# Side-chain swaps in a minibinder against YqeC

The starting design is a 65-residue minibinder of helices and strands with no reliably predicted position on its target, the selenium-dependent hydroxylase accessory protein YqeC from Oscillospiraceae.

Target: MKLAPLLKIEKGVTAIIGSGGKTTLLRTLSGELPGRVLLCTSTHFQGYADLPTVLDPTEADLRKALAAHPIVCAAGRSPTGKLVDCGLPYETLADLADFVLVEADGSRRRPLKAHALHEPVIPLCTRQVICVVGLSGLHRPVSEVVHRPELFCPLVGCTPEDEATPERVARALVQEHLADTYFLNQAESSSALQDAKIIASHLKPQGSSVVAGSQWEKSYCVL

Starting binder: MARPRFLIQRLGDKIRIKFKGKEFEVSLEDFRKVLKELGLEPFLKKHGFKDIDDFYEEVKEALER

Here is the predicted structure of the unmutated complex.
Amino acid sequence: MKLAPLLKIEKGVTAIIGSGGKTTLLRTLSGELPGRVLLCTSTHFQGYADLPTVLDPTEADLRKALAAHPIVCAAGRSPTGKLVDCGLPYETLADLADFVLVEADGSRRRPLKAHALHEPVIPLCTRQVICVVGLSGLHRPVSEVVHRPELFCPLVGCTPEDEATPERVARALVQEHLADTYFLNQAESSSALQDAKIIASHLKPQGSSVVAGSQWEKSYCVL
Amino acid sequence: MARPRFLIQRLGDKIRIKFKGKEFEVSLEDFRKVLKELGLEPFLKKHGFKDIDDFYEEVKEALER
Repeated sequence: MKLAPLLKIEKGVTAIIGSGGKTTLLRTLSGELPGRVLLCTSTHFQGYADLPTVLDPTEADLRKALAAHPIVCAAGRSPTGKLVDCGLPYETLADLADFVLVEADGSRRRPLKAHALHEPVIPLCTRQVICVVGLSGLHRPVSEVVHRPELFCPLVGCTPEDEATPERVARALVQEHLADTYFLNQAESSSALQDAKIIASHLKPQGSSVVAGSQWEKSYCVL
Repeated sequence: MARPRFLIQRLGDKIRIKFKGKEFEVSLEDFRKVLKELGLEPFLKKHGFKDIDDFYEEVKEALER
């Protein structure tokens, strides 16, 4: 089953925000999308060992790489060795490829997060923002599973020792209102799917689209 | 209700910022000065930052090249 049609991924720039599987989502979508795909970040990400990666590219470098490979990663390298923004305008990237998938914030490998004032770092030409939520974080202490718990707790009215319930996570997503499309990842049990339905019941009244599933199992449903 | 946020994009040596309907295009270093001139330290403190420098360092790290 393919995820990209359910998320309604369009040509151009798509920003991926949130937590709980963003880097994997870029890779999953790139394998499904028809045409040339650029994977990159507006902040930093780990990259992909199995993909051609063009560091500090010129436009000509990327044109050449995309002629040889349907999926290419474009990045800069920071002095500390992280993969960062590649330095070219996103409009230029969108002219070179059919799809540009941008990882637009960090999560410190936690399945859930709240967003700081400067997050996400979304290119101005972005056509779509998809927020990833890791369901594996549910029913565990906020302090353990939420990146930026100090922002999350005031947002939903809880303490770091409280559990990240579906209702609390939904409240945070509704209050932040950073995306129109949500991917509820790691729906790998009937109870996780039930939790996903609770979260969706809060998001859909805002006009948001919600897809739940597992990138591991390659099983998805529209909620 | 939508919370005001900084929409930040790197443009070569400069950054483009949208905040509360206003748009700025400045160097990363000048961004700190813009925050001071706009009197945003109380706003930043209200949203979980110690001061302007604390926020500035987070933005700088996020946009590191």

All structures are computed, and effects on binding are judged from these models rather than measured. Each trial alters the best binder so far, called the incumbent.

## 1. P4N and E58D

The swaps replace binder loop residue Pro4 and helix 3 residue Glu58, neither of which has assignable contacts. The variant is predicted to gain affinity and becomes the incumbent. Asp58 hydrogen-bonds to target His118 and forms a salt bridge with target Arg148, while Asn4 only grazes target Leu117. This points to Asp58, although the trial does not separate the swaps.

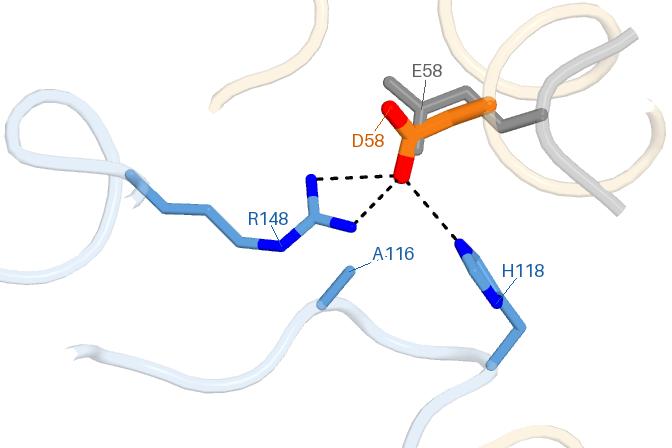
E58D beside target Ala116, His118 and Arg148, with the old side chain gray, the new one orange and target residues blue. Throughout, dashed lines are the polar contacts of just the one model drawn; only those that persist from model to model count as bonds in the text.

## 2. Q9E

Binder Gln9, in strand 1, rests against target Leu124. In silico, affinity improves greatly with Q9E, which is kept. Glu9 packs against target Tyr90 and Pro123 and hydrogen-bonds to the backbone of Leu124, which binder Lys18 now also contacts. These gains apparently outweigh any repulsion from nearby target Glu91.

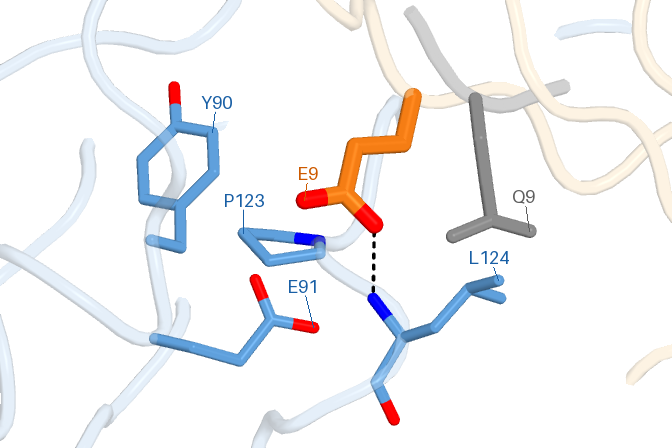
Q9E with target Tyr90, Glu91, Pro123 and Leu124.

## 3. N4V and F55M

Binder Asn4 grazes target Leu117, and Phe55 in helix 3 lies against target Leu117 and His118. With both swaps installed, the binder is expected to prove far inferior, so the incumbent stays. No reliable complex emerges, perhaps because flexible methionine cannot replace a flat aromatic surface, though Val4 may contribute.

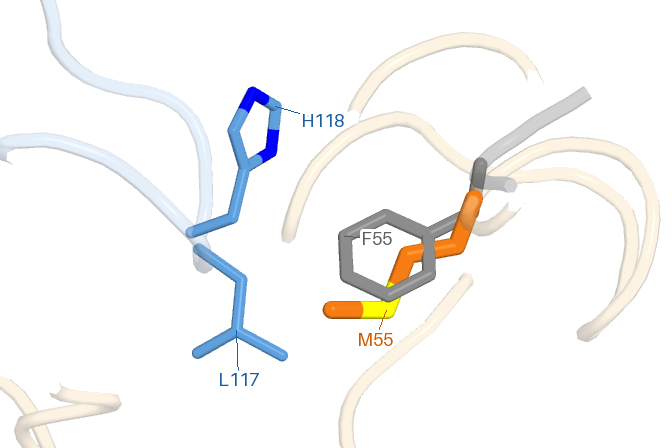
F55M with target Leu117 and His118.

## 4. I8V, R10H and K18L

In binder strand 1, Ile8 lightly touches target His118, Val121 and Ile122, and Arg10 brushes target Asp85. Lys18, in strand 2, lies against target Leu124. Predicted binding is severely impaired, and the swaps are dropped. The variant's placement is uncertain, leaving the three effects unresolved.

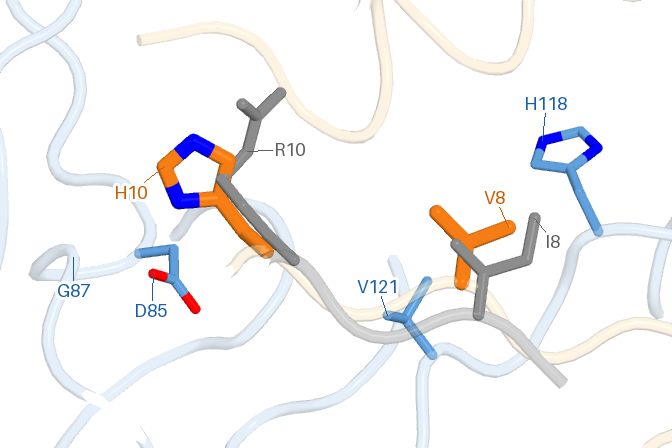
I8V and R10H near target Asp85, Gly87, His118 and Val121.

## 5. R10G and R65Q

Binder Arg10 brushes target Asp85, and the terminal Arg65 leans on target Val84. The binder bearing these swaps underperforms the incumbent in the model and is set aside. Gly10 skims target Asp85 and Tyr90, Gln65 meets target His44, and binder Leu11 gains target Pro89. However, binder Lys18, Phe55 and Leu63 lose their packing against target Leu124, Leu117 and Val121, respectively, which probably costs more.

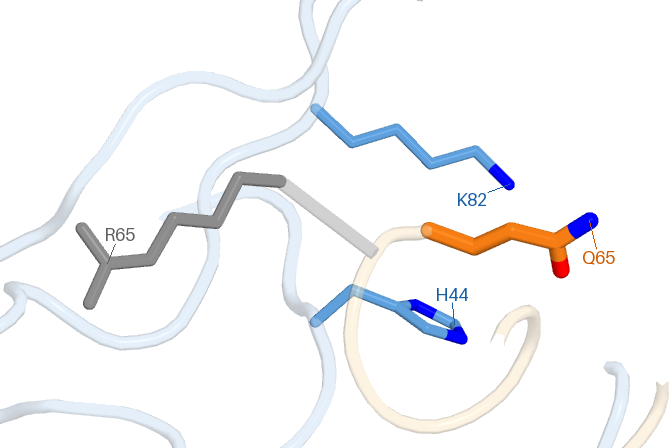
R65Q near target His44 and Lys82, with the old binder laid onto the new pose.

## 6. L7Q, E61D and A62L

Binder Leu7, in strand 1, has no consistent target partner. In helix 3, Glu61 grazes target His44 and Arg108, and Ala62 just reaches target Ser42, Thr43, His44 and His118. The variant is predicted to gain affinity, and all three swaps carry forward.

Gln7 hydrogen-bonds to the target backbone at Ile122 and contacts Leu124, Asp61 forms a salt bridge with target Arg108, and Leu62 nestles among target Thr43, His118, Glu119 and Val121. Any of these could offset the packing lost between binder Phe55 and target Leu117, and between binder Arg65 and target Val84.

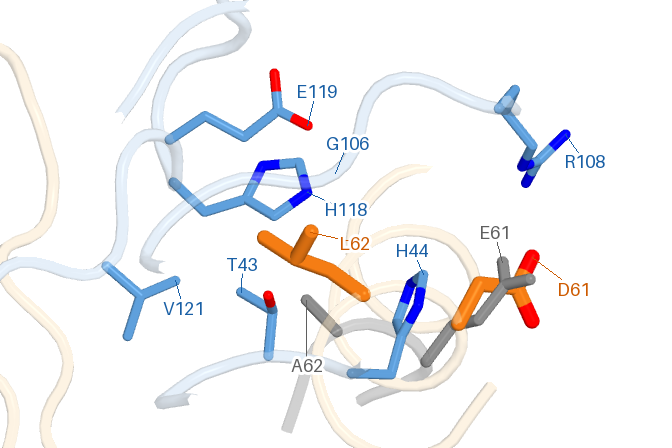
A62L and E61D with target residues including Thr43, Arg108, His118, Glu119 and Val121.

## 7. I8Q and D58E

Binder Ile8 lightly touches target His118, Val121 and Ile122, while Asp58 bonds with target His118 and Arg148. Computed affinity declines sharply, and the incumbent stands. The model finds no dependable arrangement. Polarity at position 8, a longer acid at 58, or both may be responsible.

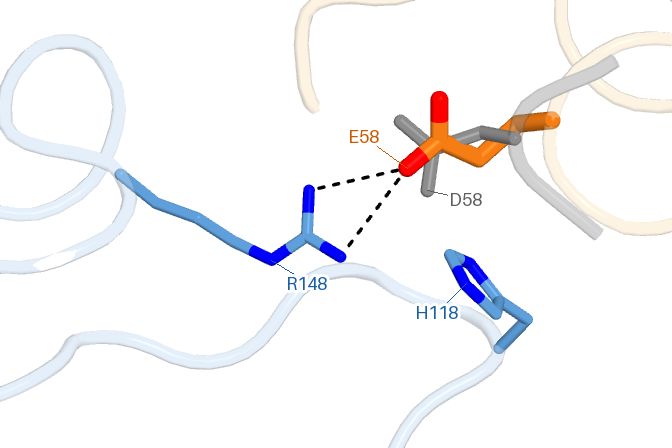
D58E with target His118 and Arg148.

## 8. F6L and F49Y

Both residues lie in binder loops. Phe6 packs against target Leu117 and shares a backbone hydrogen bond with it, while Phe49 contacts target Ala116 and His118. With these swaps, the binder is expected to prove much weaker, and neither is kept. Its position becomes uncertain, possibly because leucine offers less packing surface or the tyrosine hydroxyl fits poorly.

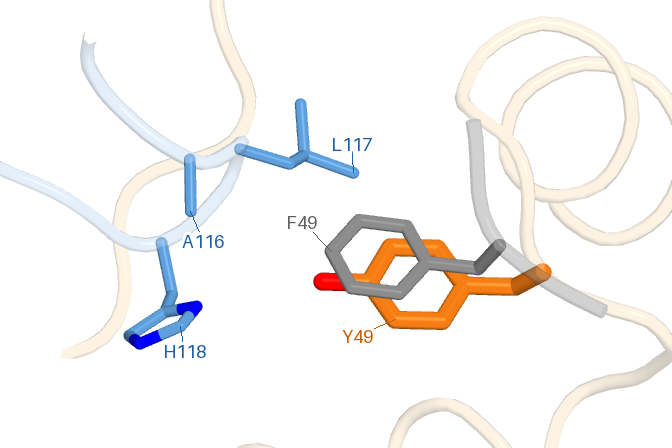
F49Y with target Ala116, Leu117 and His118.

## 9. F55N and D58N

Binder Phe55 and Asp58 both contact target His118, and Asp58 also pairs with target Arg148. Modelled binding is greatly impaired, so the incumbent remains. No convincing complex forms. Removing an aromatic ring and a negative charge together plausibly weakens both packing and ion pairing.

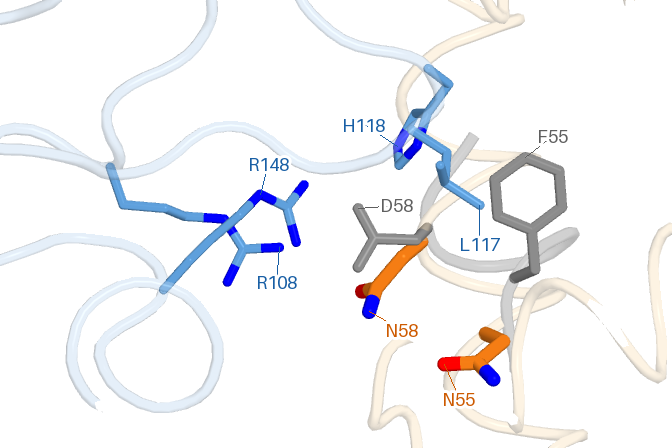
D58N and F55N near target Arg108, Leu117, His118 and Arg148, with the variant laid onto the earlier design's pose.

## 10. M1R and I8V

Met1, at the binder's N terminus, rests on target Pro120 and Ile122, and Ile8 skims target His118, Val121 and Ile122. The variant is predicted to underperform the incumbent by a wide margin and is discarded. It has no settled placement. Arginine may suit that nonpolar patch poorly, or valine may leave a gap.

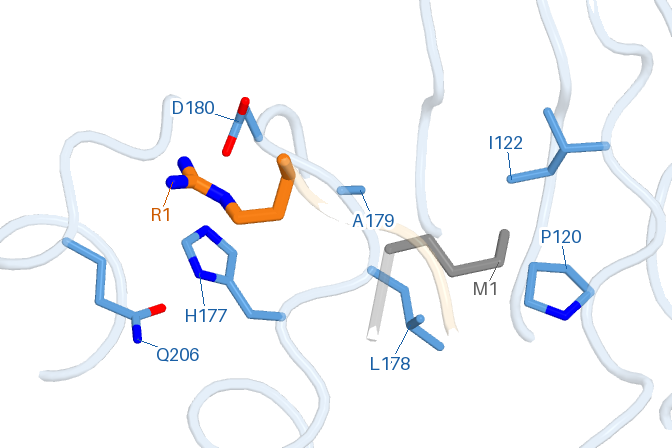
M1R near target residues including Pro120, Ile122 and Leu178, with the variant laid onto the earlier design's pose.

## 11. I8W and V59T

Binder Ile8 sits at the edge of target His118, Val121 and Ile122, while Val59 in helix 3 packs against that histidine. The variant is predicted to lose much affinity and is not kept. It cannot be placed reliably. Tryptophan may crowd the site, and threonine adds polarity to a packing surface.

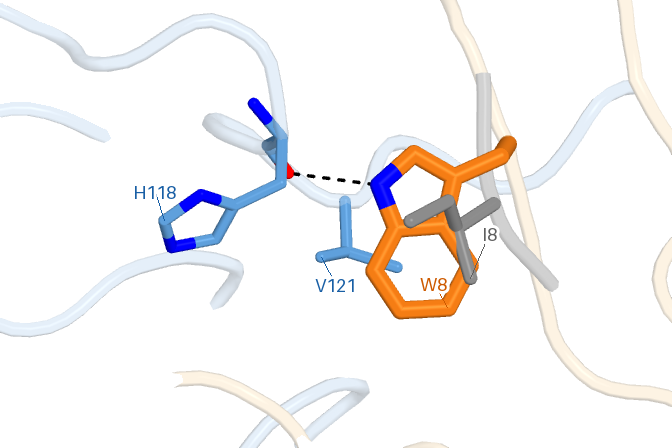
I8W with target His118 and Val121.

## 12. E23I and R65N

Binder Glu23, in strand 3, makes no lasting target contact, and Arg65 now rests on target Thr80. In silico, affinity improves, and the variant becomes the incumbent. Ile23 grazes target Leu124, and Asn65 brushes target His44, Thr80 and Lys82. Such light contacts do not explain the gain.

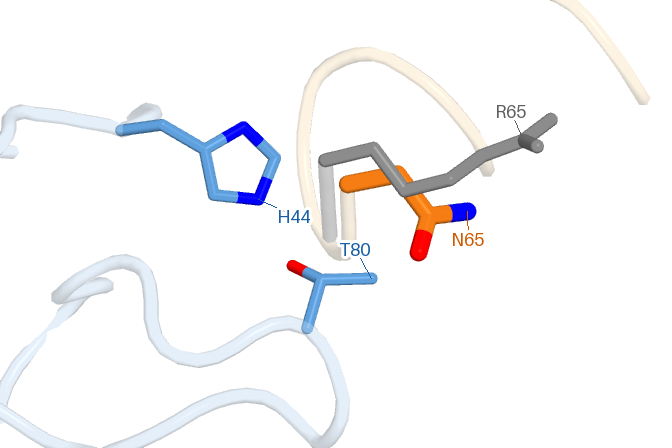
R65N with target His44 and Thr80.

## 13. K18E and L62F

Binder Lys18 lies against target Leu124, and Leu62 sits among target Thr43, His118, Glu119 and Val121. With both swaps installed, the binder is expected to prove far inferior, and the incumbent holds. No trustworthy pose results. Phenylalanine may be too bulky for the niche, or the charge reversal at 18 may be unfavorable.

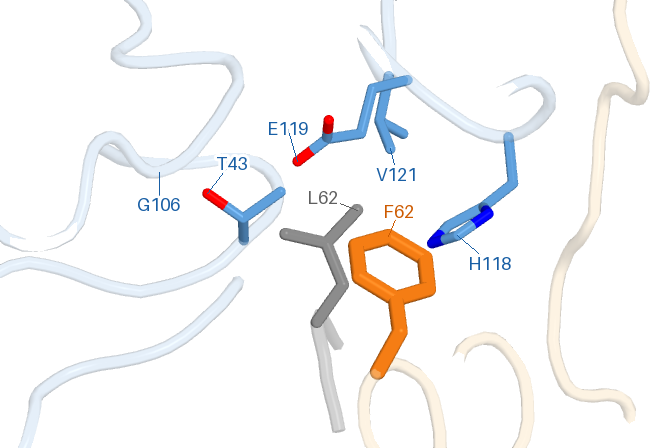
L62F with target Thr43, Gly106, His118, Glu119 and Val121.

## 14. I17V and L44I

Binder Ile17, in strand 2, has no regular target contact, and Leu44, in helix 2, just reaches target Leu117. Predicted binding is improved, and both swaps are retained. The new residues sit much as the old ones do, while binder Phe49 loses its packing against target Leu117. The contacts leave the gain unexplained.

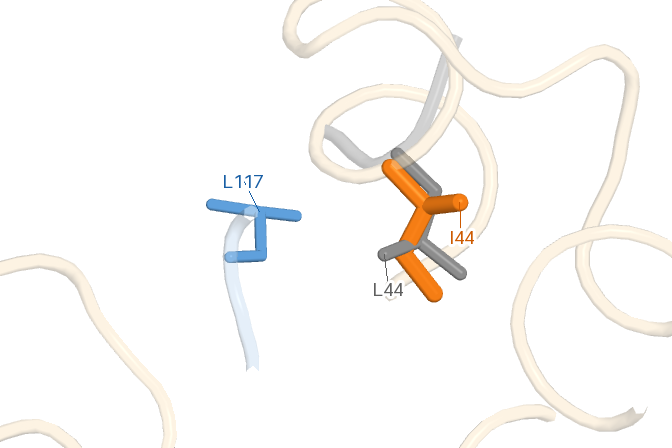
L44I with target Leu117.

## 15. D58Y, V59T and N65L

Binder Asp58 engages target His118 and Arg148, Val59 contacts the same histidine, and Asn65 makes a backbone hydrogen bond to target Lys82. In the model, this variant falls far short of the incumbent and is dropped. Its binding mode is unresolved. Tyrosine cannot preserve the salt bridge, a plausible cause, though the other swaps may contribute.

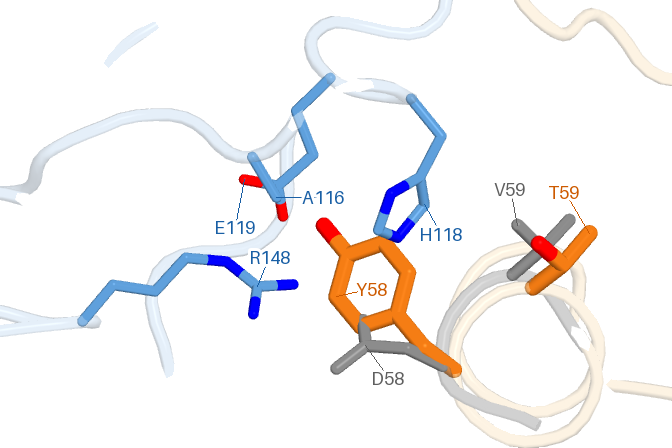
D58Y and V59T near target Ala116, His118, Glu119 and Arg148, with the variant laid onto the earlier design's pose.

## 16. D58E

Binder Asp58 packs against and hydrogen-bonds to target His118 while forming its salt bridge with target Arg148. The D58E variant is predicted to lose affinity, so aspartate stays. Glu58 only grazes both partners, and binder Phe49 shifts from target Ala116 to Leu117. Since charge is unchanged, the extra methylene probably misplaces the carboxylate.

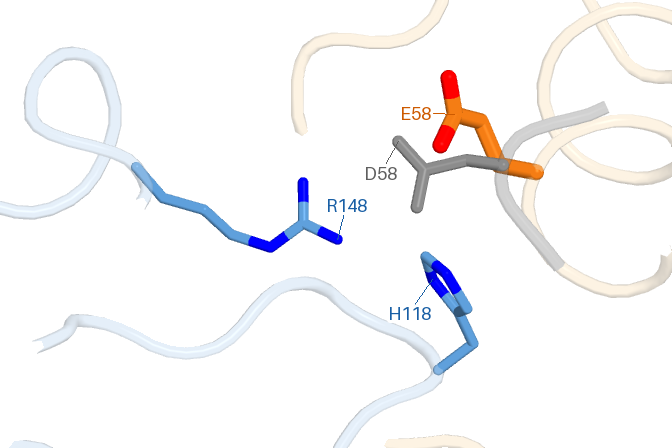
D58E beside target His118 and Arg148.

## What the target favors

The best design overall carries P4N, L7Q, Q9E, I17V, E23I, L44I, E58D, E61D, A62L and R65N. It is predicted to bind far better than the start, through a confidently modelled interface.

Final binder: MARNRFQIERLGDKIRVKFKGKIFEVSLEDFRKVLKELGLEPFIKKHGFKDIDDFYEDVKDLLEN

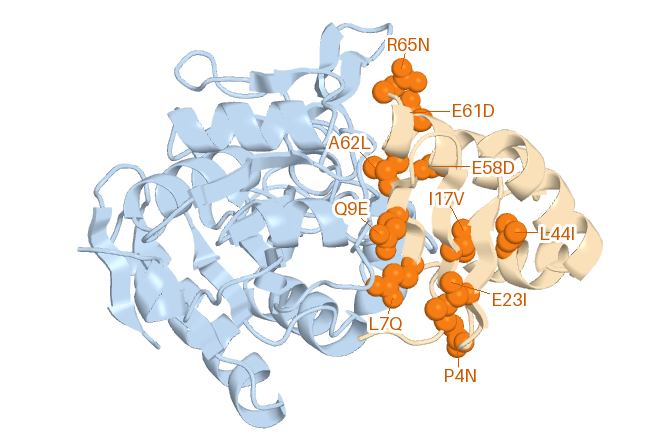
The final complex, with the target pale blue, the binder pale orange and side chains that differ from the start as orange spheres.

The predictions favor a binder that grips the target loop from His115 to Leu124. Binder Arg5, Phe6, Gln7 and Glu9 hydrogen-bond to its backbone. Binder Phe6, Phe43, His47 and Phe55 surround target Leu117, while Phe49, Val59, Leu62 and Leu63 add nonpolar packing along the loop. Salt bridges join binder Asp58, Asp61 and Arg16 to target Arg148, Arg108 and Glu91, respectively.

Single swaps give the clearest preferences: glutamate over glutamine at binder position 9, and aspartate over glutamate at 58. A hydrogen-bonding amide at 7, a short acid at 61 and a medium-sized aliphatic side chain at 62 are supported as a group.

The predictions argue against lengthening Asp58. Less certainly, because those swaps come in combinations, they also disfavor removing its charge, replacing Ile8, Lys18 or the phenylalanines at 6, 49 and 55, making Val59 polar, and enlarging Leu62.